# Mutating an antibody Fv against a cysteine methyltransferase

The surface that the antibody covered on this cysteine methyltransferase was a patch of helices and loops, rich in arginine and studded with tyrosines and prolines. All structures and binding effects here were model predictions, and experiments might show otherwise.

Target sequence: MDQLYFERSKRQLLRDALRPNEQRDLAFRRMILSIPSGKVSTYGAVAAAAGYPRYHRAVARLLRTDPADSLPWQRVLGAGGEIKLRGAAAKEQRARLKLEGVAFISGRVDMNQFEHILAPWQVYRTE

Starting Fv: VH: EVKLEESGGGLVQPGRSMKLSCVASGFTINNNMGNWVRQSPEKGLEWIAQIENFDGDTETYYSDSVKGRFTISRDDSKSSVYLQMKNLRSEDMGIYYCTWEYGNILNWGQGTSVTVSS VL: DVVMTQTPLSLPVSLGDQASISCRSSQSLQANPYVNMLHWYLQKPGQSPKLLIHRASNRFSGVPDRFSGSGSGTDFTLKISRVEAEDLGVYFCSQDYKSPLTFGGGTKLELK

Co-folded model of the target and the binder:
């Protein structure tokens, strides 16, 4: 019992050695990577599910600064299915989503059909 | 170690101006949210202003009680946040705390006192 | 804005007593099934607020285990199992789920 709990706690301790913003970014990446092809989420939903509900703008920063194609960035939208990117990036996002089978209604993704409900990230262990 | 140090408070006459400073150490203020919070006997702890910056995407927010009179700003090269207060009123009197959201918590300074008196 | 309501406003105790402080919010503070953005602070005379409990139930580093937090959604409780002299002061709850940050009115823990 104590040895099994110690090994699980050791894994948590190693994760907690990350700087706080690195822990936050890891949680965001985990949430974004979990969005299946043909589904979408919002910046706010990613932030809340990751356990950082006021940090939707940090999700946007992560997607802006992470290497190209390291994350399915096209699957993350503004509230109500809005493409927040502009210019060529917006066209690319729309094109990628259409290839995944995602439908647009009046320039927005149909969130009733295509929103993926994220499995929450547990930031802290309960005792 | 995370540390926040406010300065610039003191005695000021109504209608005059004052600038508060907050110096942060032990973390990078970029990619986090900063606030000014004041404490008075009449209103307790009261949020005043917020500044957030995520790699050049900066936003500022103000409570209605100070909007148009106070300006929050930052200087990343000095790890500092400022509160420029103009047209001070007696209801602005209190202890002003700098706060920063870092490490999954809100970090507080020790506070700087602002007394508005004729 | 989210209104934070603390009760009682004053809590007279004897040393060694158990103390219980309630905080209620006008909106849910539950960001997901595991996370409530409700925090507890102690402010001693002449000091800034010091964090005790974050995210409803997680003791901050160095906080004694006689402090515990519980609750979810809109109803939260801070308990002190055995009050010591160093625990006297004003307790605040706060939320940072919805902008702007808002705070409870405080509960003064004081000797009878």
């Amino acid at each position: 019992m104590d040895q099994l709990y110690f090994e699980r706690s050791k894994r948590q301790l190693l994760r907690d050695a990350l700087r706080p913003n690195e822990q936050r970014d890891l949680a965001f990446r985990r949430m974004i990577l979990s969005i299946p092809s043909g589904k979408v989420s919002t910046y706010g939903a990613v932030a809340a599910a990751a356990g950082y509900p006021r940090y939707h703008r940090a999700v946007a920063r992560l997607l802006r600064t992470d290497p190209a194609d390291s994350l399915p960035w096209q699957r993350v939208l503004g509230a109500g299915g809005e493409i927040k990117l502009r210019g060529a990036a917006a066209k690319e996002q729309r094109a990628r989503l259409k290839l995944e089978g995602v439908a647009f209604i009046s320039g927005r993704v149909d969130m009733n059909q295509f929103e993926h409900i994220l499995a929450p990230w547990q930031v802290y262990r309960t005792e | 170690e995370v540390k926040l140090e406010e300065s610039g408070g003191g005695l000021v006459q109504p209608g005059r101006s004052m600038k508060l400073s907050c110096v942060a150490s032990g973390f990078t203020i970029n990619n986090n949210m900063g606030n000014w919070v004041r404490q008075s006997p009449e209103k307790g702890l009261e949020w005043i202003a917020q500044i957030e910056n995520f790699d050049g995407d900066t936003e500022t927010y103000y409570s209605d009680s100070v909007k148009g009179r106070f300006t929050i700003s930052r200087d990343d090269s000095k790890s500092s946040v400022y509160l420029q207060m103009k047209n001070l009123r007696s209801e602005d009197m209190g202890i002003y705390y700098c706060t920063w959201e870092y490490g999954n918590i809100l970090n507080w300074g020790q506070g700087t006192s602002v007394t508005v008196s004729s | 804005d989210v209104v934070m309501t603390q009760t009682p406003l004053s809590l007279p105790v004897s040393l060694g007593d158990q103390a219980s402080i309630s905080c209620r919010s006008s909106q849910s503070l539950q960001a997901n099934p595991y996370v409530n953005m409700l925090h507890w602070y102690l402010q001693k005379p002449g000091q800034s607020p010091k964090l005790l409990i974050h995210r409803a139930s997680n003791r901050f580093s160095g906080v004694p285990d006689r402090f515990s937090g519980s609750g979810s959604g809109t109803d939260f409780t801070l308990k002190i199992s055995r009050v010591e002299a160093e625990d006297l002061g004003v307790y605040f709850c706060s939320q940072d789920y919805k902008s702007p940050l808002t705070f409870g009115g405080g509960t003064k823990l004081e000797l009878k």

Numbering runs sequentially along each chain. H: and L: mark the antibody's heavy and light chains, and unprefixed residues belong to the target. Each step was made on, and compared with, the best design so far, called the template.

## Step 1: H:p.Asn32Trp and H:p.Glu101Asp

H:p.Asn32Trp and H:p.Glu101Asp were modeled together and appeared to enhance binding. In CDR-H1, H:Asn32 had only grazed Asn21 and Arg24, whereas the broad tryptophan ring packed against both, reached Pro20 and Tyr55, and hydrogen-bonded to Asn21. In CDR-H3, the shorter H:Asp101 kept the glutamate's salt bridge to Arg54 and hydrogen bond to Tyr55, and also packed against that tyrosine. Some CDR-H2 salt bridges were lost or changed partners. Either mutation could have supplied the gain, and both entered the template.

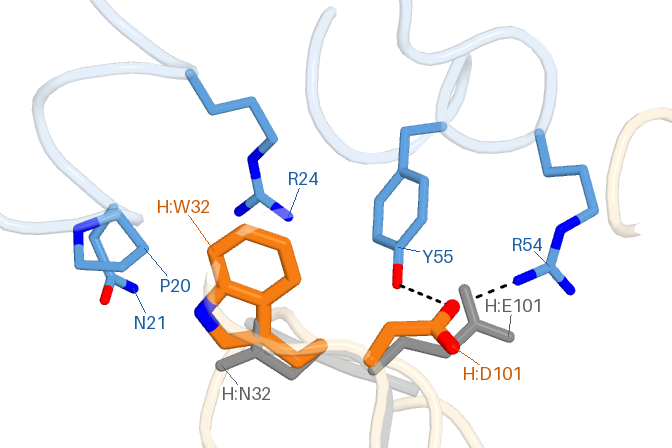
H:p.Asn32Trp and H:p.Glu101Asp, with old side chains in gray, new ones in orange, and target Pro20, Asn21, Arg24, Arg54 and Tyr55 in blue. The close-ups each come from a single predicted structure, whose polar contacts are dashed; some don't hold up in repeat predictions, and the text doesn't count them.

## Step 2: H:p.Tyr102Phe and H:p.Asn104His

Introduced into CDR-H3, H:p.Tyr102Phe and H:p.Asn104His gave a severely compromised predicted affinity. H:Tyr102 had rested on Pro20, and H:Asn104 had hydrogen-bonded to Tyr52. The variant could not be placed reliably, so I could blame neither the missing hydroxyl nor the bulkier histidine. The template stayed.

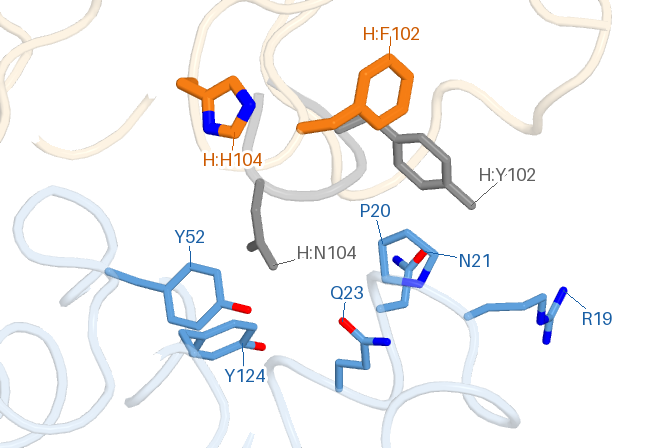
H:p.Tyr102Phe and H:p.Asn104His, overlaid on the template's pose near Pro20, Tyr52 and Tyr124.

## Step 3: H:p.Met33Ile

After H:p.Met33Ile, computed affinity improved. Like methionine, this CDR-H1 isoleucine packed against Arg54 and Tyr55 and made a backbone hydrogen bond to Tyr55. Elsewhere, H:Asp55 recovered a salt bridge to Arg61. The local contacts did not explain the gain, though a stiffer, β-branched side chain may have steadied the loop. This became the template.

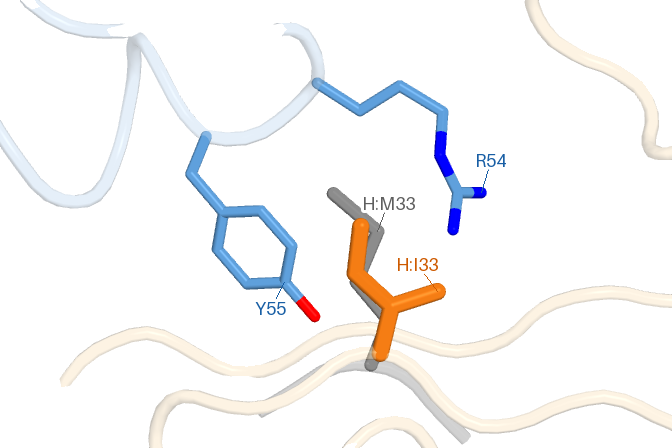
H:p.Met33Ile beside Arg54 and Tyr55.

## Step 4: H:p.Glu59Ala and L:p.Phe60Ser

H:p.Glu59Ala with L:p.Phe60Ser left predicted affinity about where it was. Alanine gave up most of the CDR-H2 glutamate's packing on Arg57, while neither residue at L:60, in CDR-L2, held a steady target contact. Both original side chains therefore seemed dispensable, but the template was unchanged.

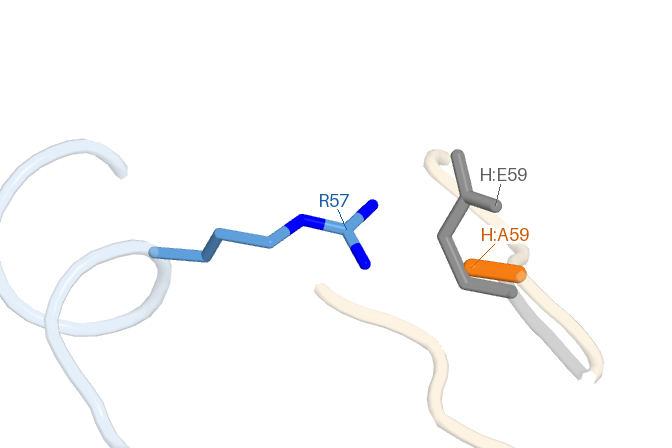
H:p.Glu59Ala beside Arg57.

## Step 5: H:p.Asn30His and H:p.Trp32Glu

Following H:p.Asn30His and H:p.Trp32Glu in CDR-H1, the Fv was predicted to bind far less tightly. H:Asn30 had only brushed Asn21, but H:Trp32 had lain against Pro20, Asn21, Arg24, Tyr52 and Tyr55. Losing that ring was my main suspect, although the paired change and the lack of a trustworthy pose left this unproven. Neither mutation was kept.

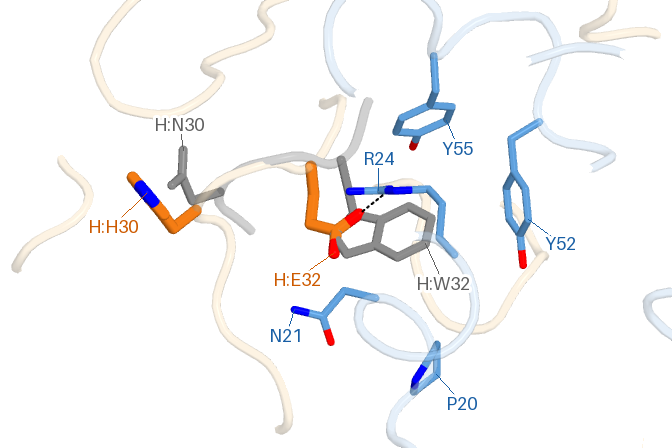
H:p.Asn30His and H:p.Trp32Glu near Pro20, Asn21, Arg24, Tyr52 and Tyr55.

## Step 6: H:p.Ile33Leu

With H:p.Ile33Leu, the modeled grip loosened. Leucine preserved the packing on Arg54 and Tyr55 and the backbone hydrogen bond, so the contacts offered no explanation. Since isoleucine had outperformed both methionine and its own isomer, I inferred that branching close to the backbone mattered more than hydrophobicity alone. Isoleucine stayed.

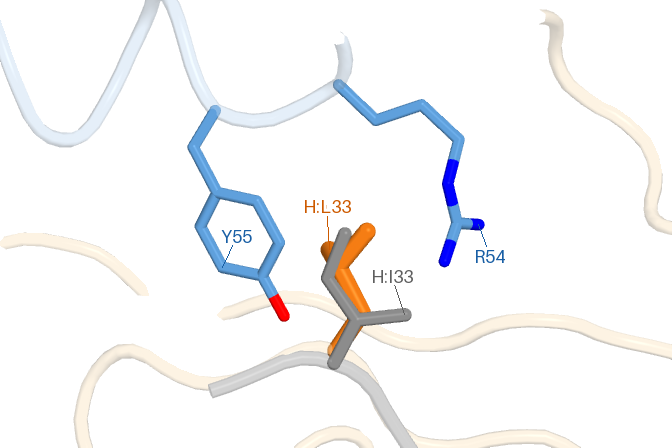
H:p.Ile33Leu beside Arg54 and Tyr55.

## Step 7: H:p.Asn104Pro

H:p.Asn104Pro, modeled in CDR-H3, appeared to enhance binding. The asparagine's hydrogen bond to Tyr52 gave way to proline packing on Tyr124, and H:Gln50 lost its hydrogen bond to Arg54. Proline sits well against aromatic rings and restricts the backbone, and either property might have outweighed those losses. It joined the template.

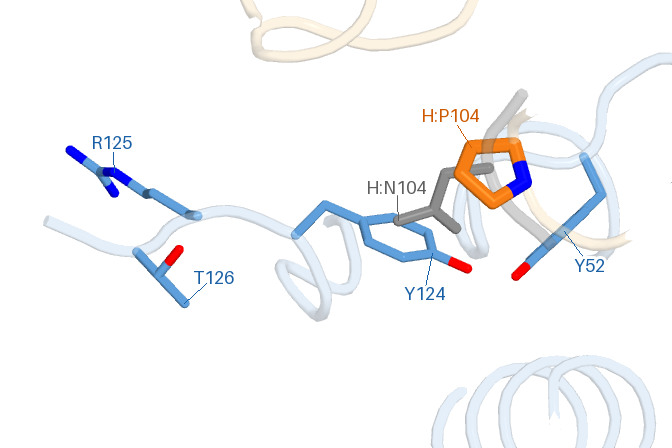
H:p.Asn104Pro with Tyr52, Tyr124, Arg125 and Thr126.

## Step 8: H:p.Asp55Leu and L:p.Tyr34Trp

Introducing H:p.Asp55Leu and L:p.Tyr34Trp compromised predicted affinity. In CDR-H2, leucine packed on Arg61 and Arg64 but could not replace the aspartate's salt bridge to Arg61, and H:Asp57 lost its bridge to Arg57. In CDR-L1, tryptophan kept the contact with Pro120 but traded Gln122 and Arg125 for Tyr124, which L:Arg55 no longer packed against. Either site could have been responsible, and the pair was dropped.

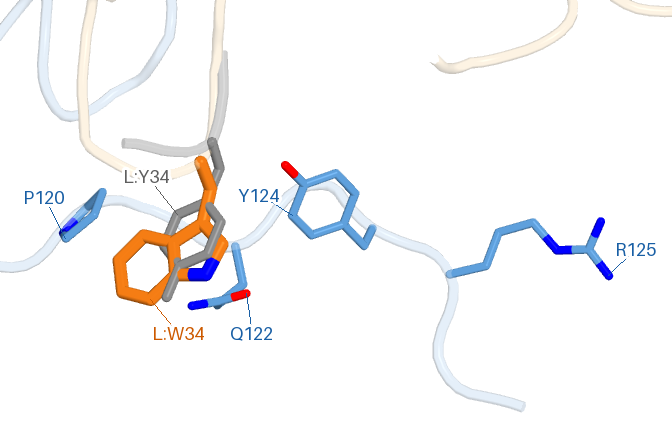
L:p.Tyr34Trp with Pro120, Gln122, Tyr124 and Arg125.

## Step 9: H:p.Asp55Tyr and H:p.Thr58Asp

After H:p.Asp55Tyr and H:p.Thr58Asp in CDR-H2, computed affinity was essentially unchanged. Tyrosine left Arg61 to pack on Arg57 and Ala60. H:Thr58 had skimmed Arg57, and its replacement found no steady partner. The salt bridges from H:55 and H:Asp57 both disappeared, suggesting that these exposed ion pairs were replaceable, perhaps by aromatic packing on arginine. The template stood.

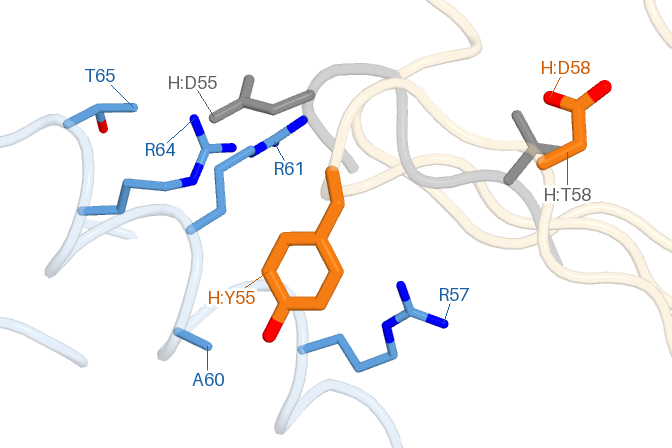
H:p.Asp55Tyr and H:p.Thr58Asp near Arg57, Ala60, Arg61 and Arg64.

## Step 10: L:p.Tyr97Phe

L:p.Tyr97Phe left predicted affinity much as it was. Both rings packed on Pro53 from CDR-L3, so the hydroxyl apparently contributed little. L:Tyr34 slipped off Gln122 without evident cost. The tyrosine was retained.

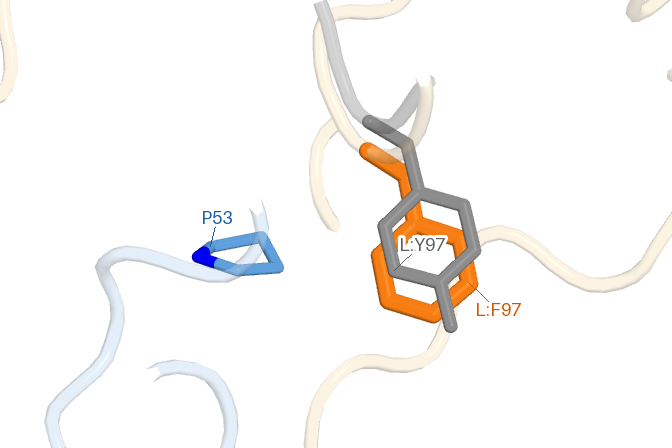
L:p.Tyr97Phe beside Pro53.

## Step 11: L:p.Ala31Tyr

Following L:p.Ala31Tyr in CDR-L1, the Fv was expected to bind less tightly. Alanine had packed only on Pro53, and tyrosine added packing on Ala48 and Ala49 and a hydrogen bond to the Ala48 backbone. However, L:Asn32 lost its hydrogen bond to the Ala49 backbone, L:Pro33 came off Pro120, and L:Arg55 came off Tyr124. The large ring probably displaced well-seated neighbors, and alanine stayed.

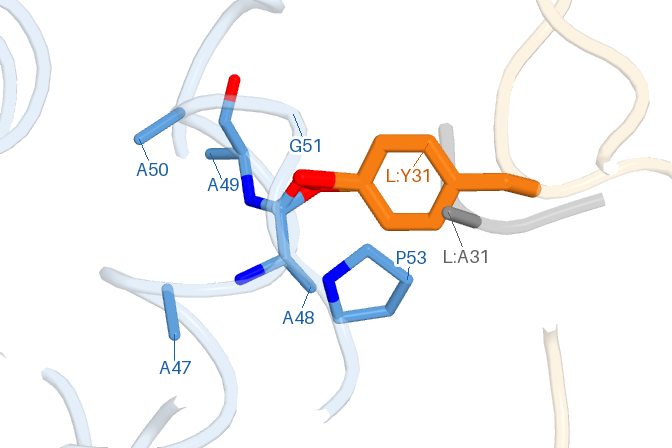
L:p.Ala31Tyr near Ala48, Ala49 and Pro53.

## Step 12: H:p.Tyr102Ile

With H:p.Tyr102Ile, the modeled grip loosened sharply. Isoleucine abandoned the tyrosine's contact with Pro20 and only grazed Tyr52. The whole pose shifted: H:Phe27 now met Pro20 and new hydrogen bonds formed to Arg54 and Tyr55, but H:Asp57 and H:Glu59 lost their hold on Arg57. The tyrosine had apparently helped to orient the Fv, and it was kept.

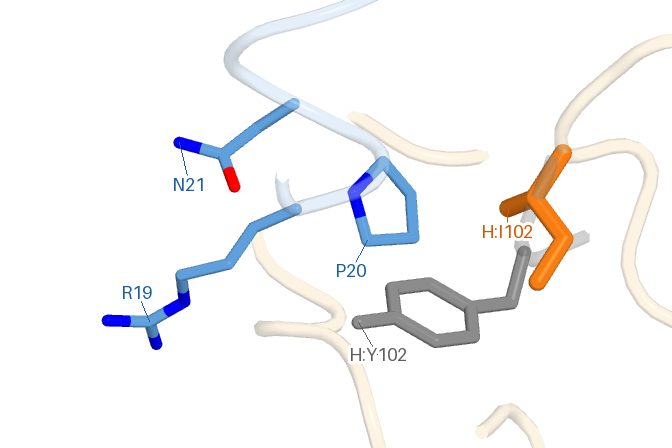
H:p.Tyr102Ile near Arg19, Pro20 and Asn21.

## Step 13: H:p.Trp32Asn and H:p.Asp101Glu

H:p.Trp32Asn and H:p.Asp101Glu, which restored the starting residues, appeared in the model to impair binding. Asparagine offered a hydrogen bond to Arg24 in place of tryptophan's extensive packing. Glutamate kept the polar links to Arg54 and Tyr55 but no longer packed on Tyr55, and H:Ile33 lost its backbone hydrogen bond to that residue. This supported step 1, again without separating the two mutations. The template stayed.

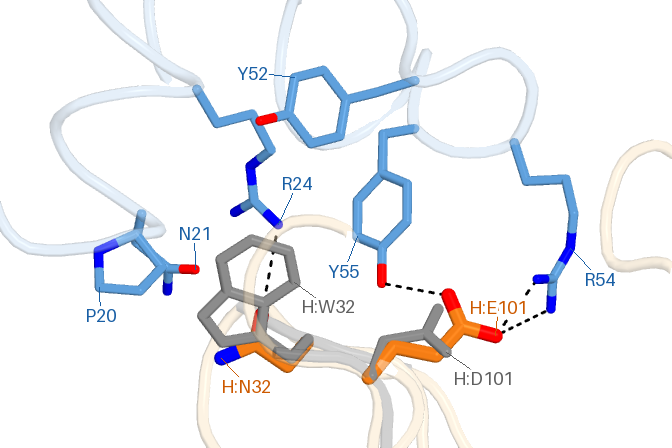
H:p.Trp32Asn and H:p.Asp101Glu with Pro20, Asn21, Arg24, Arg54 and Tyr55.

## Step 14: H:p.Trp32Asp and L:p.Asn32Ser

Introduced together, H:p.Trp32Asp and L:p.Asn32Ser gave a greatly compromised predicted affinity. Besides removing the tryptophan, this shortened a CDR-L1 residue that had hydrogen-bonded to the backbone of Ala48 and Ala49 and packed on Pro120. No dependable pose emerged, and I could not apportion the loss. As in step 5, an acid at H:32 seemed a poor substitute for the ring despite nearby Arg24. Both were discarded.

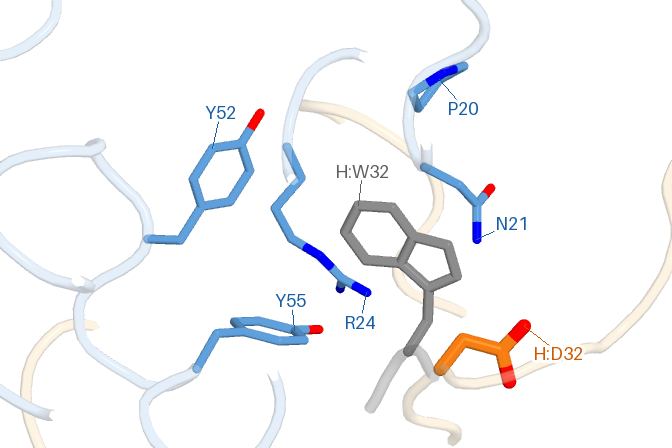
H:p.Trp32Asp, overlaid on the template's pose near Pro20, Asn21, Arg24, Tyr52 and Tyr55.

## Step 15: H:p.Glu59Asp

After H:p.Glu59Asp, computed affinity was reduced. Aspartate formed a salt bridge with Arg57, where glutamate had only packed, but H:Phe54 and H:Asp55 lost contacts with Arg61, and L:Tyr34 left Gln122. Because alanine had been tolerated here in step 4, I suspected that the new bridge pulled CDR-H2 out of position. Glutamate remained.

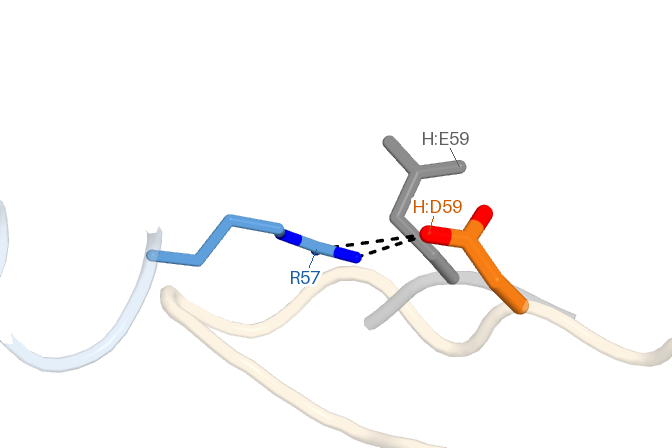
H:p.Glu59Asp beside Arg57.

## Step 16: H:p.Gly103Ser

H:p.Gly103Ser greatly weakened predicted affinity. This CDR-H3 glycine had lightly touched Pro20, Tyr52 and Tyr124, whereas serine packed on Pro20 and Tyr52 and hydrogen-bonded to Tyr52. The loss of H:Phe54 packing on Arg61 hardly explained so large a drop. The loop may have needed glycine's small size or backbone freedom, and glycine stayed.

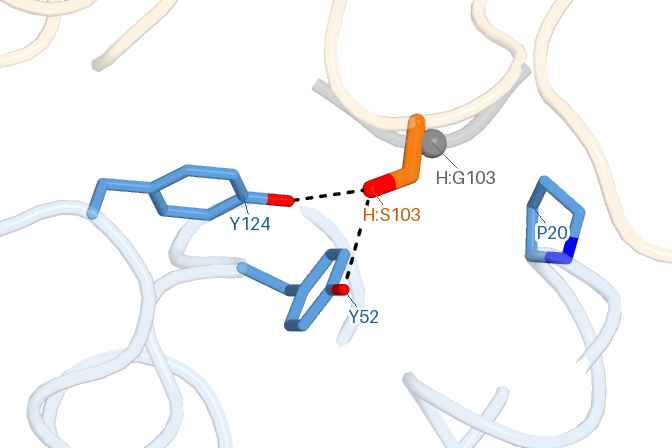
H:p.Gly103Ser with Pro20, Tyr52 and Tyr124.

## The final design

The best design was the template from step 7, carrying H:p.Asn32Trp, H:p.Met33Ile, H:p.Glu101Asp and H:p.Asn104Pro with an unchanged light chain. It was predicted to bind far better than the starting Fv, and its interface was modeled with confidence.

Final Fv: VH: EVKLEESGGGLVQPGRSMKLSCVASGFTINNWIGNWVRQSPEKGLEWIAQIENFDGDTETYYSDSVKGRFTISRDDSKSSVYLQMKNLRSEDMGIYYCTWDYGPILNWGQGTSVTVSS VL: DVVMTQTPLSLPVSLGDQASISCRSSQSLQANPYVNMLHWYLQKPGQSPKLLIHRASNRFSGVPDRFSGSGSGTDFTLKISRVEAEDLGVYFCSQDYKSPLTFGGGTKLELK

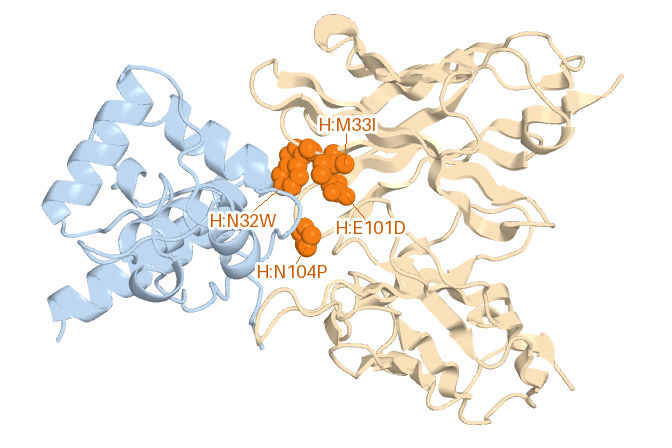
The whole final complex, with the target in pale blue, the Fv in pale orange and the side chains that differ from the start as orange spheres.

## What this target wanted from a binder

Despite the many arginines, the predictions favored well-fitted packing over added charge. In CDR-H1, they favored tryptophan at H:32, spanning Pro20, Asn21, Arg24, Tyr52 and Tyr55, and β-branched isoleucine at H:33 against Arg54 and Tyr55. In CDR-H3, they favored tyrosine at H:102 on Pro20, glycine at H:103 and proline at H:104 on Tyr124. A short acid at H:101 paired with Arg54, although its benefit was never separated from the tryptophan's.

Around this core, H:Phe54 and the CDR-H2 acids covered the helix bearing Arg57 and Arg61, with some latitude at H:55 and H:59. On the light chain, Pro53 suited a small residue at L:31 and either aromatic tried at L:97. L:Asn32 and L:Tyr34 held the edge around Pro120, and L:Asp96 also paired with Arg54.

The predictions argued against leucine at H:33, isoleucine at H:102 and, less directly, acids at H:32. They also warned against chasing an extra polar contact: tyrosine at L:31, aspartate at H:59 and serine at H:103 each gained one, and each lowered predicted affinity.